The target is a winged helix DNA-binding domain-containing protein.

Target sequence: MKNPIENLNKIFDSRIRLGIMSAVMVNEGLNFNELKELIEVTDGNLASHLKTLEENEFIKVKKGFIGRKTNTTYSITKTGEKAFRTHLEALEQMIRKLG

Starting nanobody (VHH), numbered sequentially along the chain: EVQLVESGGGQVETGGSLRLSCQASGSTSSILLMAWFRQRPGKEREFVATIISSINITTYGSSVKGRFTISRDNAKSTVYLQMNSLKPEDTAVYYCYALTTTSKSWGQGTQVTVSS

Predicted starting complex, target first:
Amino acid sequence: MKNPIENLNKIFDSRIRLGIMSAVMVNEGLNFNELKELIEVTDGNLASHLKTLEENEFIKVKKGFIGRKTNTTYSITKTGEKAFRTHLEALEQMIRKLG
Amino acid sequence: EVQLVESGGGQVETGGSLRLSCQASGSTSSILLMAWFRQRPGKEREFVATIISSINITTYGSSVKGRFTISRDNAKSTVYLQMNSLKPEDTAVYYCYALTTTSKSWGQGTQVTVSS
């Protein structure tokens, strides 16, 4: 039987990145300010984490405008959803083994 | 398959507190994340809070941050929403939500009414 540690994803070793994934998993698209308020982080910190998630194709970015203001929205990809579910399932299995 | 039943709603005065409960049943070991949503009168359903089932990582909607706390008791497959410093704007039907390994489940909702 496989050790659930093998299914953990290093991209999710960050509490902030797990929070972002939780938010985009339950919401249809979020802009930067919405994510900042949900996660309570600085602009630079959030931008760095979003870049990491985008580079791994776990989220996708849509750039556009609301009126004259730029509006960038972030949403989970199928790859991101699968990776997130796999990571969370591994954590749950580890906890059941320790309990 | 997971079934969710909310309880603890009711009427309370402005500044008061309520604690909502959501009891999960069925294939509860498949639950990965639980959340609360609400639907205020005349508004679309909105996100309130999430908690990852296996670890204590939470997120909150901006309108409730600092006033509401999501928590869980894995032994009882229950998630809670402690609502403090309630305002009339918090009046809504509150829904429990579970993300499982294969699906998403919603509860039937519980009414919270905050009087001025």

All structures and binding effects described here came from computation, and none was measured.

## Step 1: Y97T

Substituting Y97T in the binder's CDR3 was predicted to weaken binding. The tyrosine had rested against target V26, whereas threonine made no lasting contact with the target, and binder S54 also lost touch with target E92. Threonine was probably too short to cover the hydrophobic valine. The starting design remained the current lead.

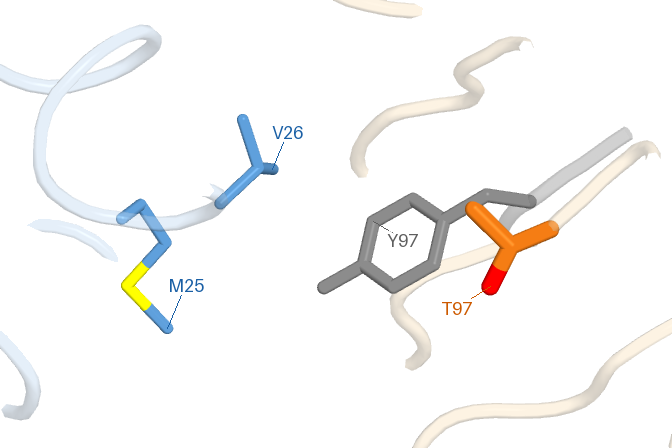
Y97T beside target M25 and V26, with the old side chain in gray, the new one in orange and target residues in blue. These views use one predicted model apiece and draw its polar contacts as dashes; a bond that most other predictions lack is treated as absent in the text.

## Step 2: L32I and L99G

Together, L32I in CDR1 and L99G in CDR3 scored below the current lead. Isoleucine kept the leucine's contacts with target R85 and L88 but not E89. Glycine, with no side chain, gave up target M25 and R85, and binder L33 came away from target F84. Either substitution could have contributed to the predicted loss, and both were discarded.

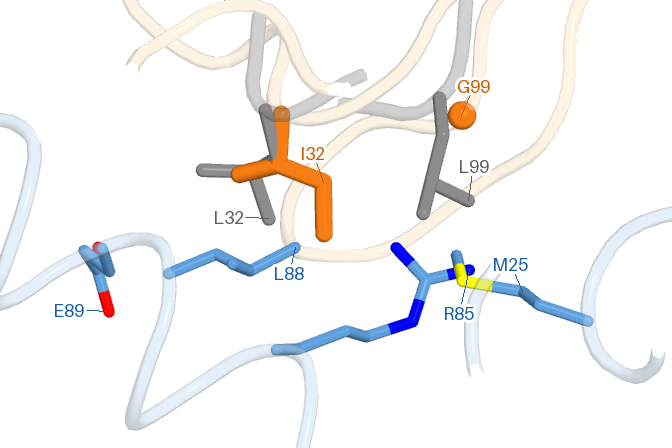
L32I and L99G with target M25, R85, L88 and E89.

## Step 3: S54N and I55S

The CDR2 pair S54N and I55S was predicted to destabilize the complex. Binder S54 had lain against target L91 and E92, while asparagine met I95 instead. Serine at 55 lost the isoleucine's contact with L91. Although binder I52 gained target S22, neither substituted residue now covered L91, a plausible cost of making both polar. The pair was dropped.

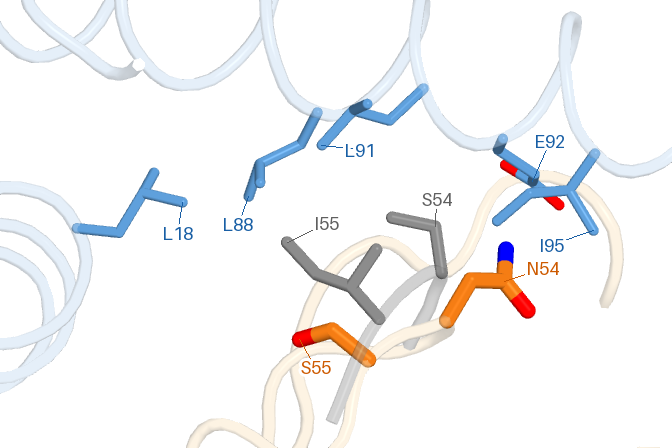
S54N and I55S with target L18, L88, L91, E92 and I95.

## Step 4: N56Y

N56Y in CDR2 scored about level with the current lead. The asparagine had only grazed target R15, and tyrosine found no stable partner. An aromatic ring apparently offered little at a position so peripheral to the interface, and N56 stayed.

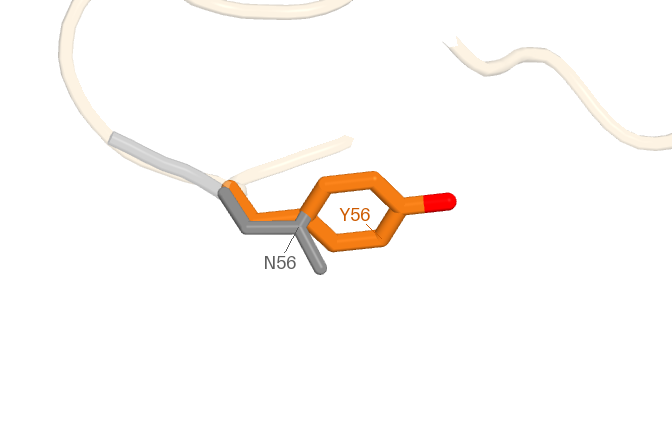
N56Y, with no target residue close enough to be drawn.

## Step 5: T101I

With T101I in CDR3, the nanobody was predicted to bind worse. Both residues made a backbone hydrogen bond to target R85 and leaned against target E89, so the contacts did not explain the difference. Threonine was retained.

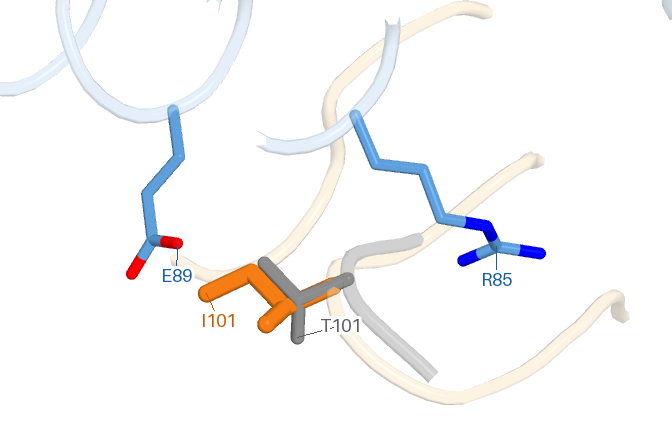
T101I with target R85 and E89.

## Step 6: I31L and T59G

Combining I31L in CDR1 with T59G in CDR2 was predicted to weaken binding. Position 31 only brushed target E92 with either side chain. Binder T59 had sat against target G19, but glycine lost that contact and merely skimmed L38. In the binder, T50 also left target V26, while K65 gained contact with target E37. The missing side chain at 59 seemed the likelier cause, though it was not tested alone. Neither substitution was kept.

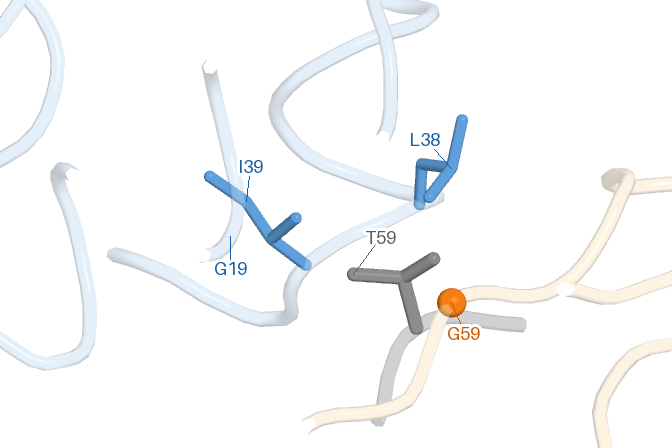
T59G with target G19, L38 and I39.

## Step 7: N56D and I57E

N56D and I57E, both in CDR2, scored below the current lead. Aspartate lost the asparagine's faint contact with target R15. Glutamate at 57 stayed against R15 and formed a salt bridge with it, but surrendered the isoleucine's contact with target L18. Binder T59 lost target G19 as well. An ion pair exposed to water often fails to repay the loss of hydrophobic contact, which may have happened here. The pair was set aside.

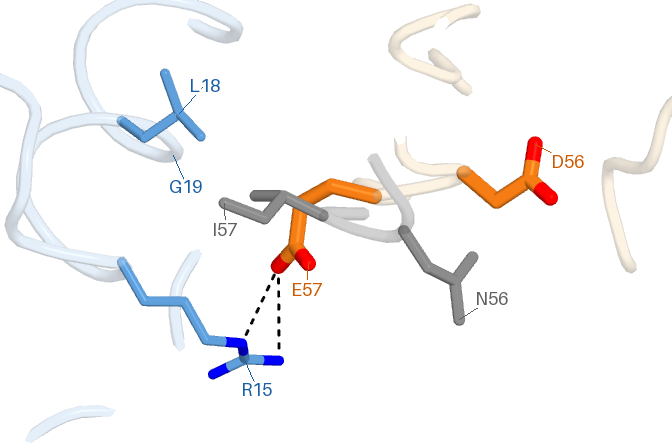
I57E and N56D with target R15, L18 and G19.

## Step 8: L32V and I52M

L32V in CDR1 and I52M in CDR2 were together predicted to destabilize the complex severely. Binder L32 had touched target R85, L88 and E89, and binder I52 had met L18, F84 and L88. The variant could not be placed reliably on the target, so its contacts were unknown. Reshaping both residues around L88 may have spoiled a close fit, but their effects could not be separated. The starting design remained the current lead.

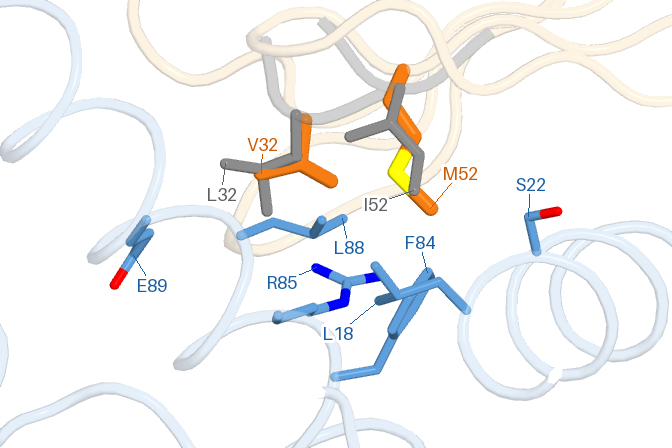
I52M and L32V with target L18, S22, F84, R85, L88 and E89.

## Step 9: L33Q and S54A

L33Q in CDR1 with S54A in CDR2 was predicted to strengthen binding. Binder L33 had lain against target S22 and F84, whereas glutamine hydrogen-bonded to both the side chain and backbone of S22. Alanine at 54 preserved the contacts with target L91 and E92 and added a backbone hydrogen bond to E92.

Elsewhere in the binder, I52 gained target S22, T59 shifted from target G19 to L38, K104 formed a salt bridge with target E81, and S62 let go of target E37. Giving the serine of the target a polar partner was a plausible benefit, although either substitution could have supplied the gain. Both were carried forward in the new current lead.

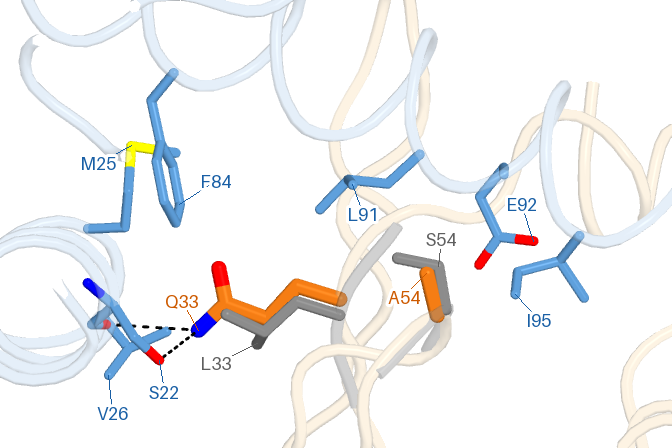
S54A and L33Q with target S22, M25, V26, F84, L91, E92 and I95.

## Step 10: Q33T

Q33T in CDR1 scored far below the current lead. The glutamine had hydrogen-bonded to target S22, but the threonine variant yielded no trustworthy arrangement of the complex. Threonine is shorter than both glutamine and the original leucine, and branches next to the backbone, so reach and shape probably mattered as well as polarity. Q33 stayed.

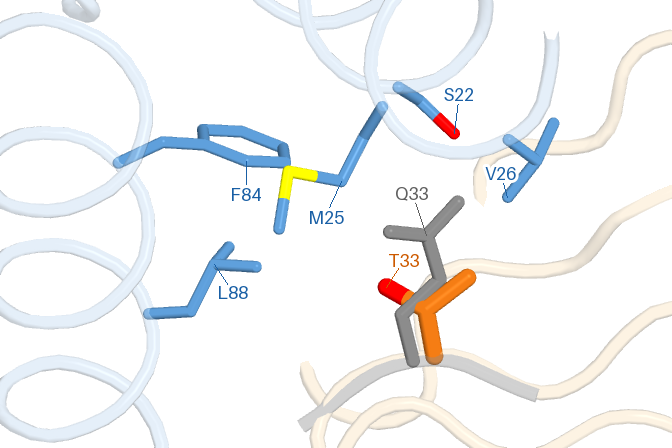
Q33T with target S22, M25, V26, F84 and L88.

## Step 11: I31N and I52E

The variant carrying I31N in CDR1 and I52E in CDR2 was predicted to bind much worse. Asparagine lost a marginal contact with target E92. Binder I52 had nestled against target S22, F84 and L88, while glutamate only grazed S22 and L88. Binder Q33 still touched S22 but no longer bonded to its side chain, and binder A54 lost both its hydrogen bond and its packing with E92. A charge beside hydrophobic F84 and L88 was the likelier problem, though it was not isolated. Both substitutions were discarded.

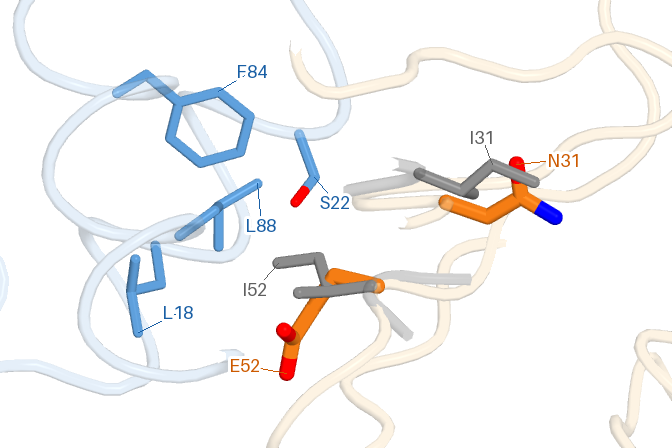
I52E and I31N with target L18, S22, F84 and L88.

## Step 12: L99E

L99E in CDR3 was predicted to weaken binding. Glutamate kept the contact with target M25 and replaced the leucine's packing against R85 with a salt bridge. Binder S53 also gained a hydrogen bond to target E92. However, binder Q33 lost its bond to the target S22 backbone, binder I52 left target F84, and the salt bridge from binder K104 to target E81 disappeared. The site seemed to prefer a nonpolar side chain against methionine and the arginine's hydrocarbon stem, consistent with the earlier glycine variant. L99 was retained.

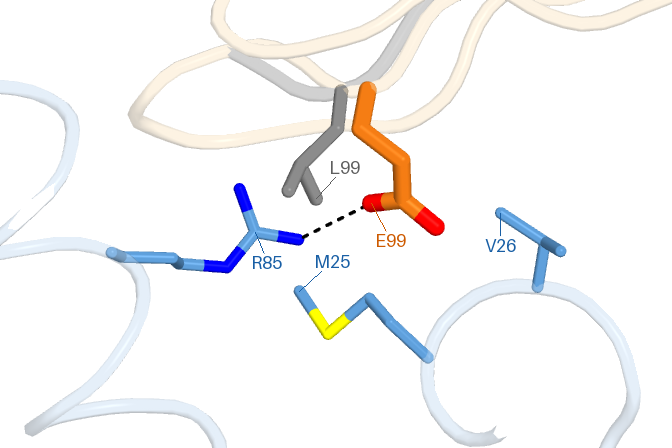
L99E with target M25, V26 and R85.

## Step 13: L32F

The CDR1 substitution L32F scored below the current lead. Phenylalanine kept target R85 and L88 and reached M25 and F84, but lost E89. Binder A54 lost its contact with target L91 and its hydrogen bond to E92, and binder L99 came off R85. The larger ring may have won its new contacts by displacing its neighbors, and it was not kept.

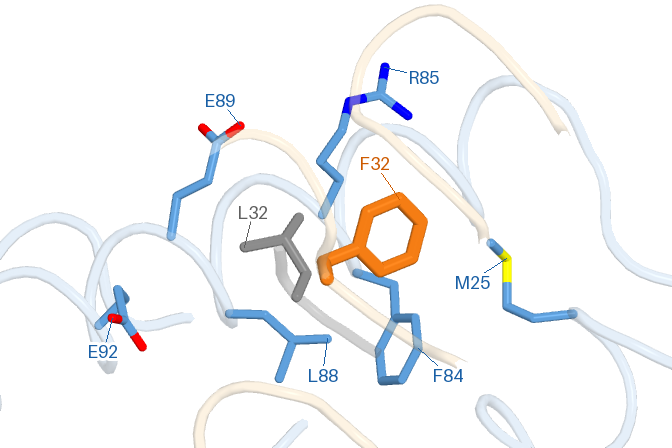
L32F with target M25, F84, R85, L88, E89 and E92.

## Step 14: L32I

On its own, L32I in CDR1 was predicted to destabilize the complex. As in step 2, isoleucine held target R85 and L88 but missed E89. Binder Q33 gained packing against target S22, while binder K104 lost its salt bridge to target E81. Isoleucine and leucine are the same size, so the result pointed to shape: leucine appeared to span this stretch of target helix better than the alternatives tried. L32 stayed.

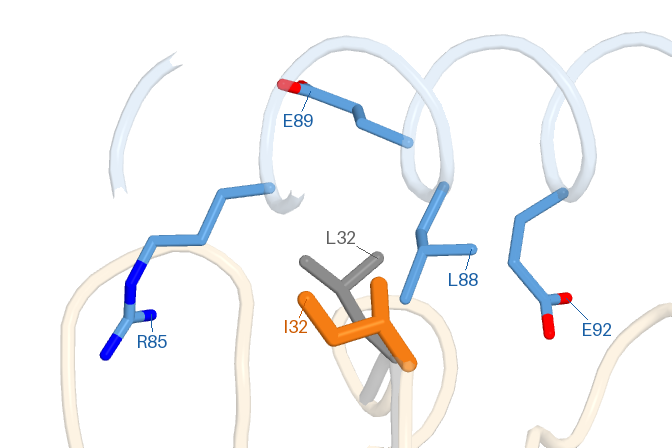
L32I with target R85, L88, E89 and E92.

## Step 15: S103E

S103E in CDR3 left predicted binding essentially unchanged. Serine and glutamate each made only glancing contact with target R85, and no salt bridge formed. An opposite charge nearby was evidently not enough to help, and the current lead kept S103.

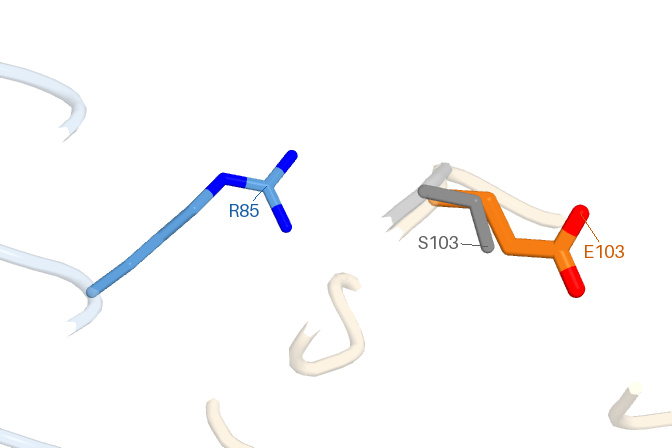
S103E with target R85.

## Step 16: Q33Y

With Q33Y in CDR1, the design was predicted to bind far worse. Tyrosine retained a hydrogen bond to the backbone of target S22 and pressed against S22, M25, V26 and F84, but lost the bond to the serine side chain. Binder I52 lost S22, while binder S62 regained target E37. The original leucine had managed without that bond, so crowding by the ring was a likelier explanation for so large a drop. Together with threonine, this suggested a narrow tolerance for size and shape, and Q33 was retained.

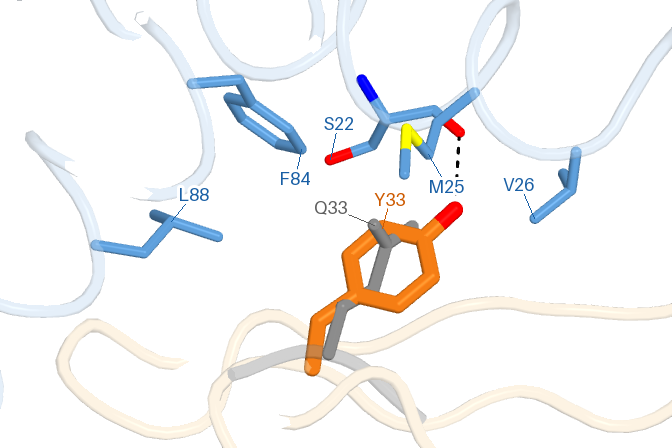
Q33Y with target S22, M25, V26, F84 and L88.

## Step 17: Y97W

Y97W in CDR3 was predicted to stabilize the complex. Tryptophan rested against target V26, as tyrosine had. Binder I52 regained target L18, binder Q33 traded its bond to the target S22 side chain for packing against that residue, and binder F47 lost target L38. These mixed shifts did not clearly explain the gain, but a broader ring may have covered V26 more fully, which would also fit the loss with threonine. W97 joined Q33 and A54 in the current lead.

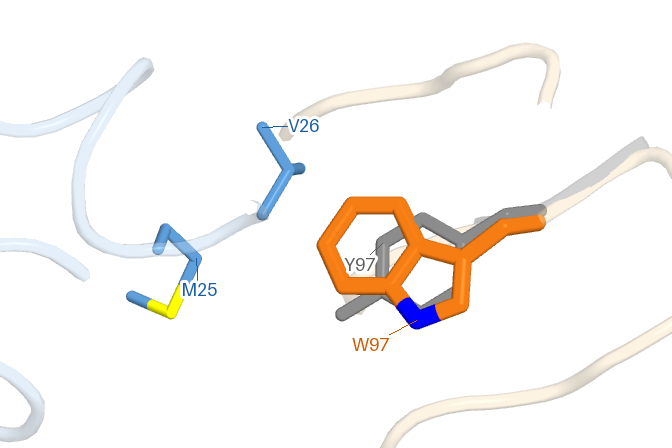
Y97W with target M25 and V26.

## Step 18: T59Q

T59Q in CDR2 scored above the current lead. Threonine had touched target L38. Glutamine instead hydrogen-bonded to the backbone of target G19 and A23 and to the side chain of S22, and lay against A23. Binder Q33 exchanged its packing against S22 for the restored side-chain bond and gained target M25. Binder F47 recovered target L38, while binder I52 lost target L18 and binder A54 lost target L91. The longer amide probably reached polar groups that threonine and glycine could not, helped by the small side chains at target positions 19 and 23. Q59 was kept.

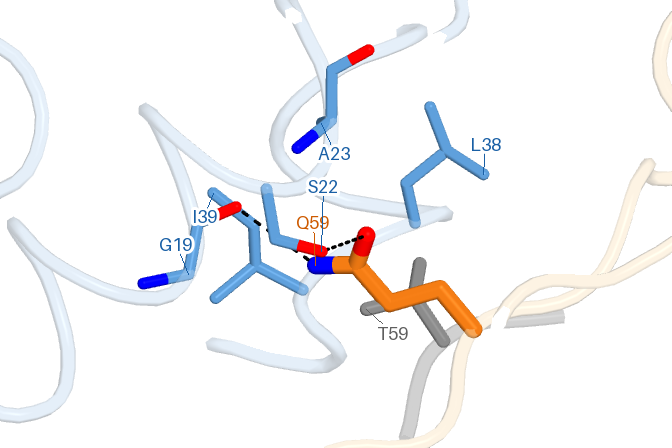
T59Q with target G19, S22, A23, L38 and I39.

## The final design and the target's preferences

The best design overall carried L33Q, S54A, T59Q and Y97W. It was predicted to bind far better than the starting nanobody, and its interface was modelled with confidence.

Final sequence: EVQLVESGGGQVETGGSLRLSCQASGSTSSILQMAWFRQRPGKEREFVATIISAINITQYGSSVKGRFTISRDNAKSTVYLQMNSLKPEDTAVYYCWALTTTSKSWGQGTQVTVSS

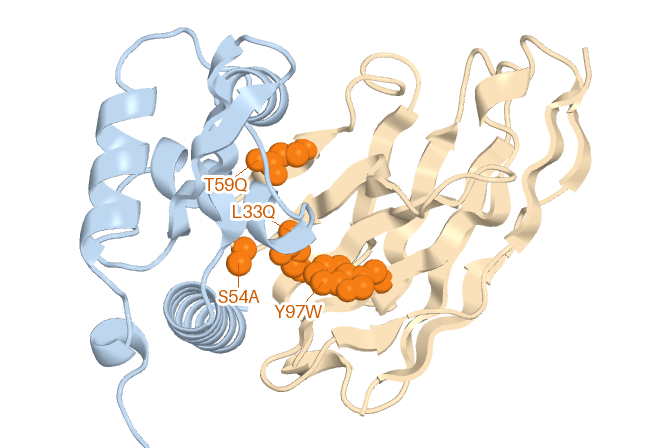
The whole final complex, with the target in pale blue, the binder in pale orange and side chains that differ from the start as orange spheres.

The predictions favored polar partners around target S22 and hydrophobic cover on either side. Glutamines at binder positions 33 and 59 supplied the hydrogen bonds, though the gain from Q33 was never separated from that of the small A54 beside target E92. Target V26, further along the same helix as S22, favored a large aromatic residue at binder position 97 and was also surrounded by binder F37, F47 and T50.

On the target helix running through F84, R85 and L88, the favored side chains were aliphatic and closely fitted: leucine at binder positions 32 and 99, and isoleucine at 52, although 52 was only varied in pairs. Binder I55 and I57 covered target L18. Around the edges, binder backbone groups bonded to target R85 and R96, and binder K65 and K104 formed salt bridges with target E40 and E81, respectively. Threonine was preferred to isoleucine at binder position 101, while the single substitutions at 56 and 103 made little difference.

The predictions argued against shrinking binder residues 97, 99 or 59, against threonine at 33, and against bulky rings at 32 or 33, even where those rings added contacts. They also disfavored replacing the binder's hydrophobic residues with glutamate: every variant carrying it at 52, 57 or 99 scored lower, including those that gained a salt bridge.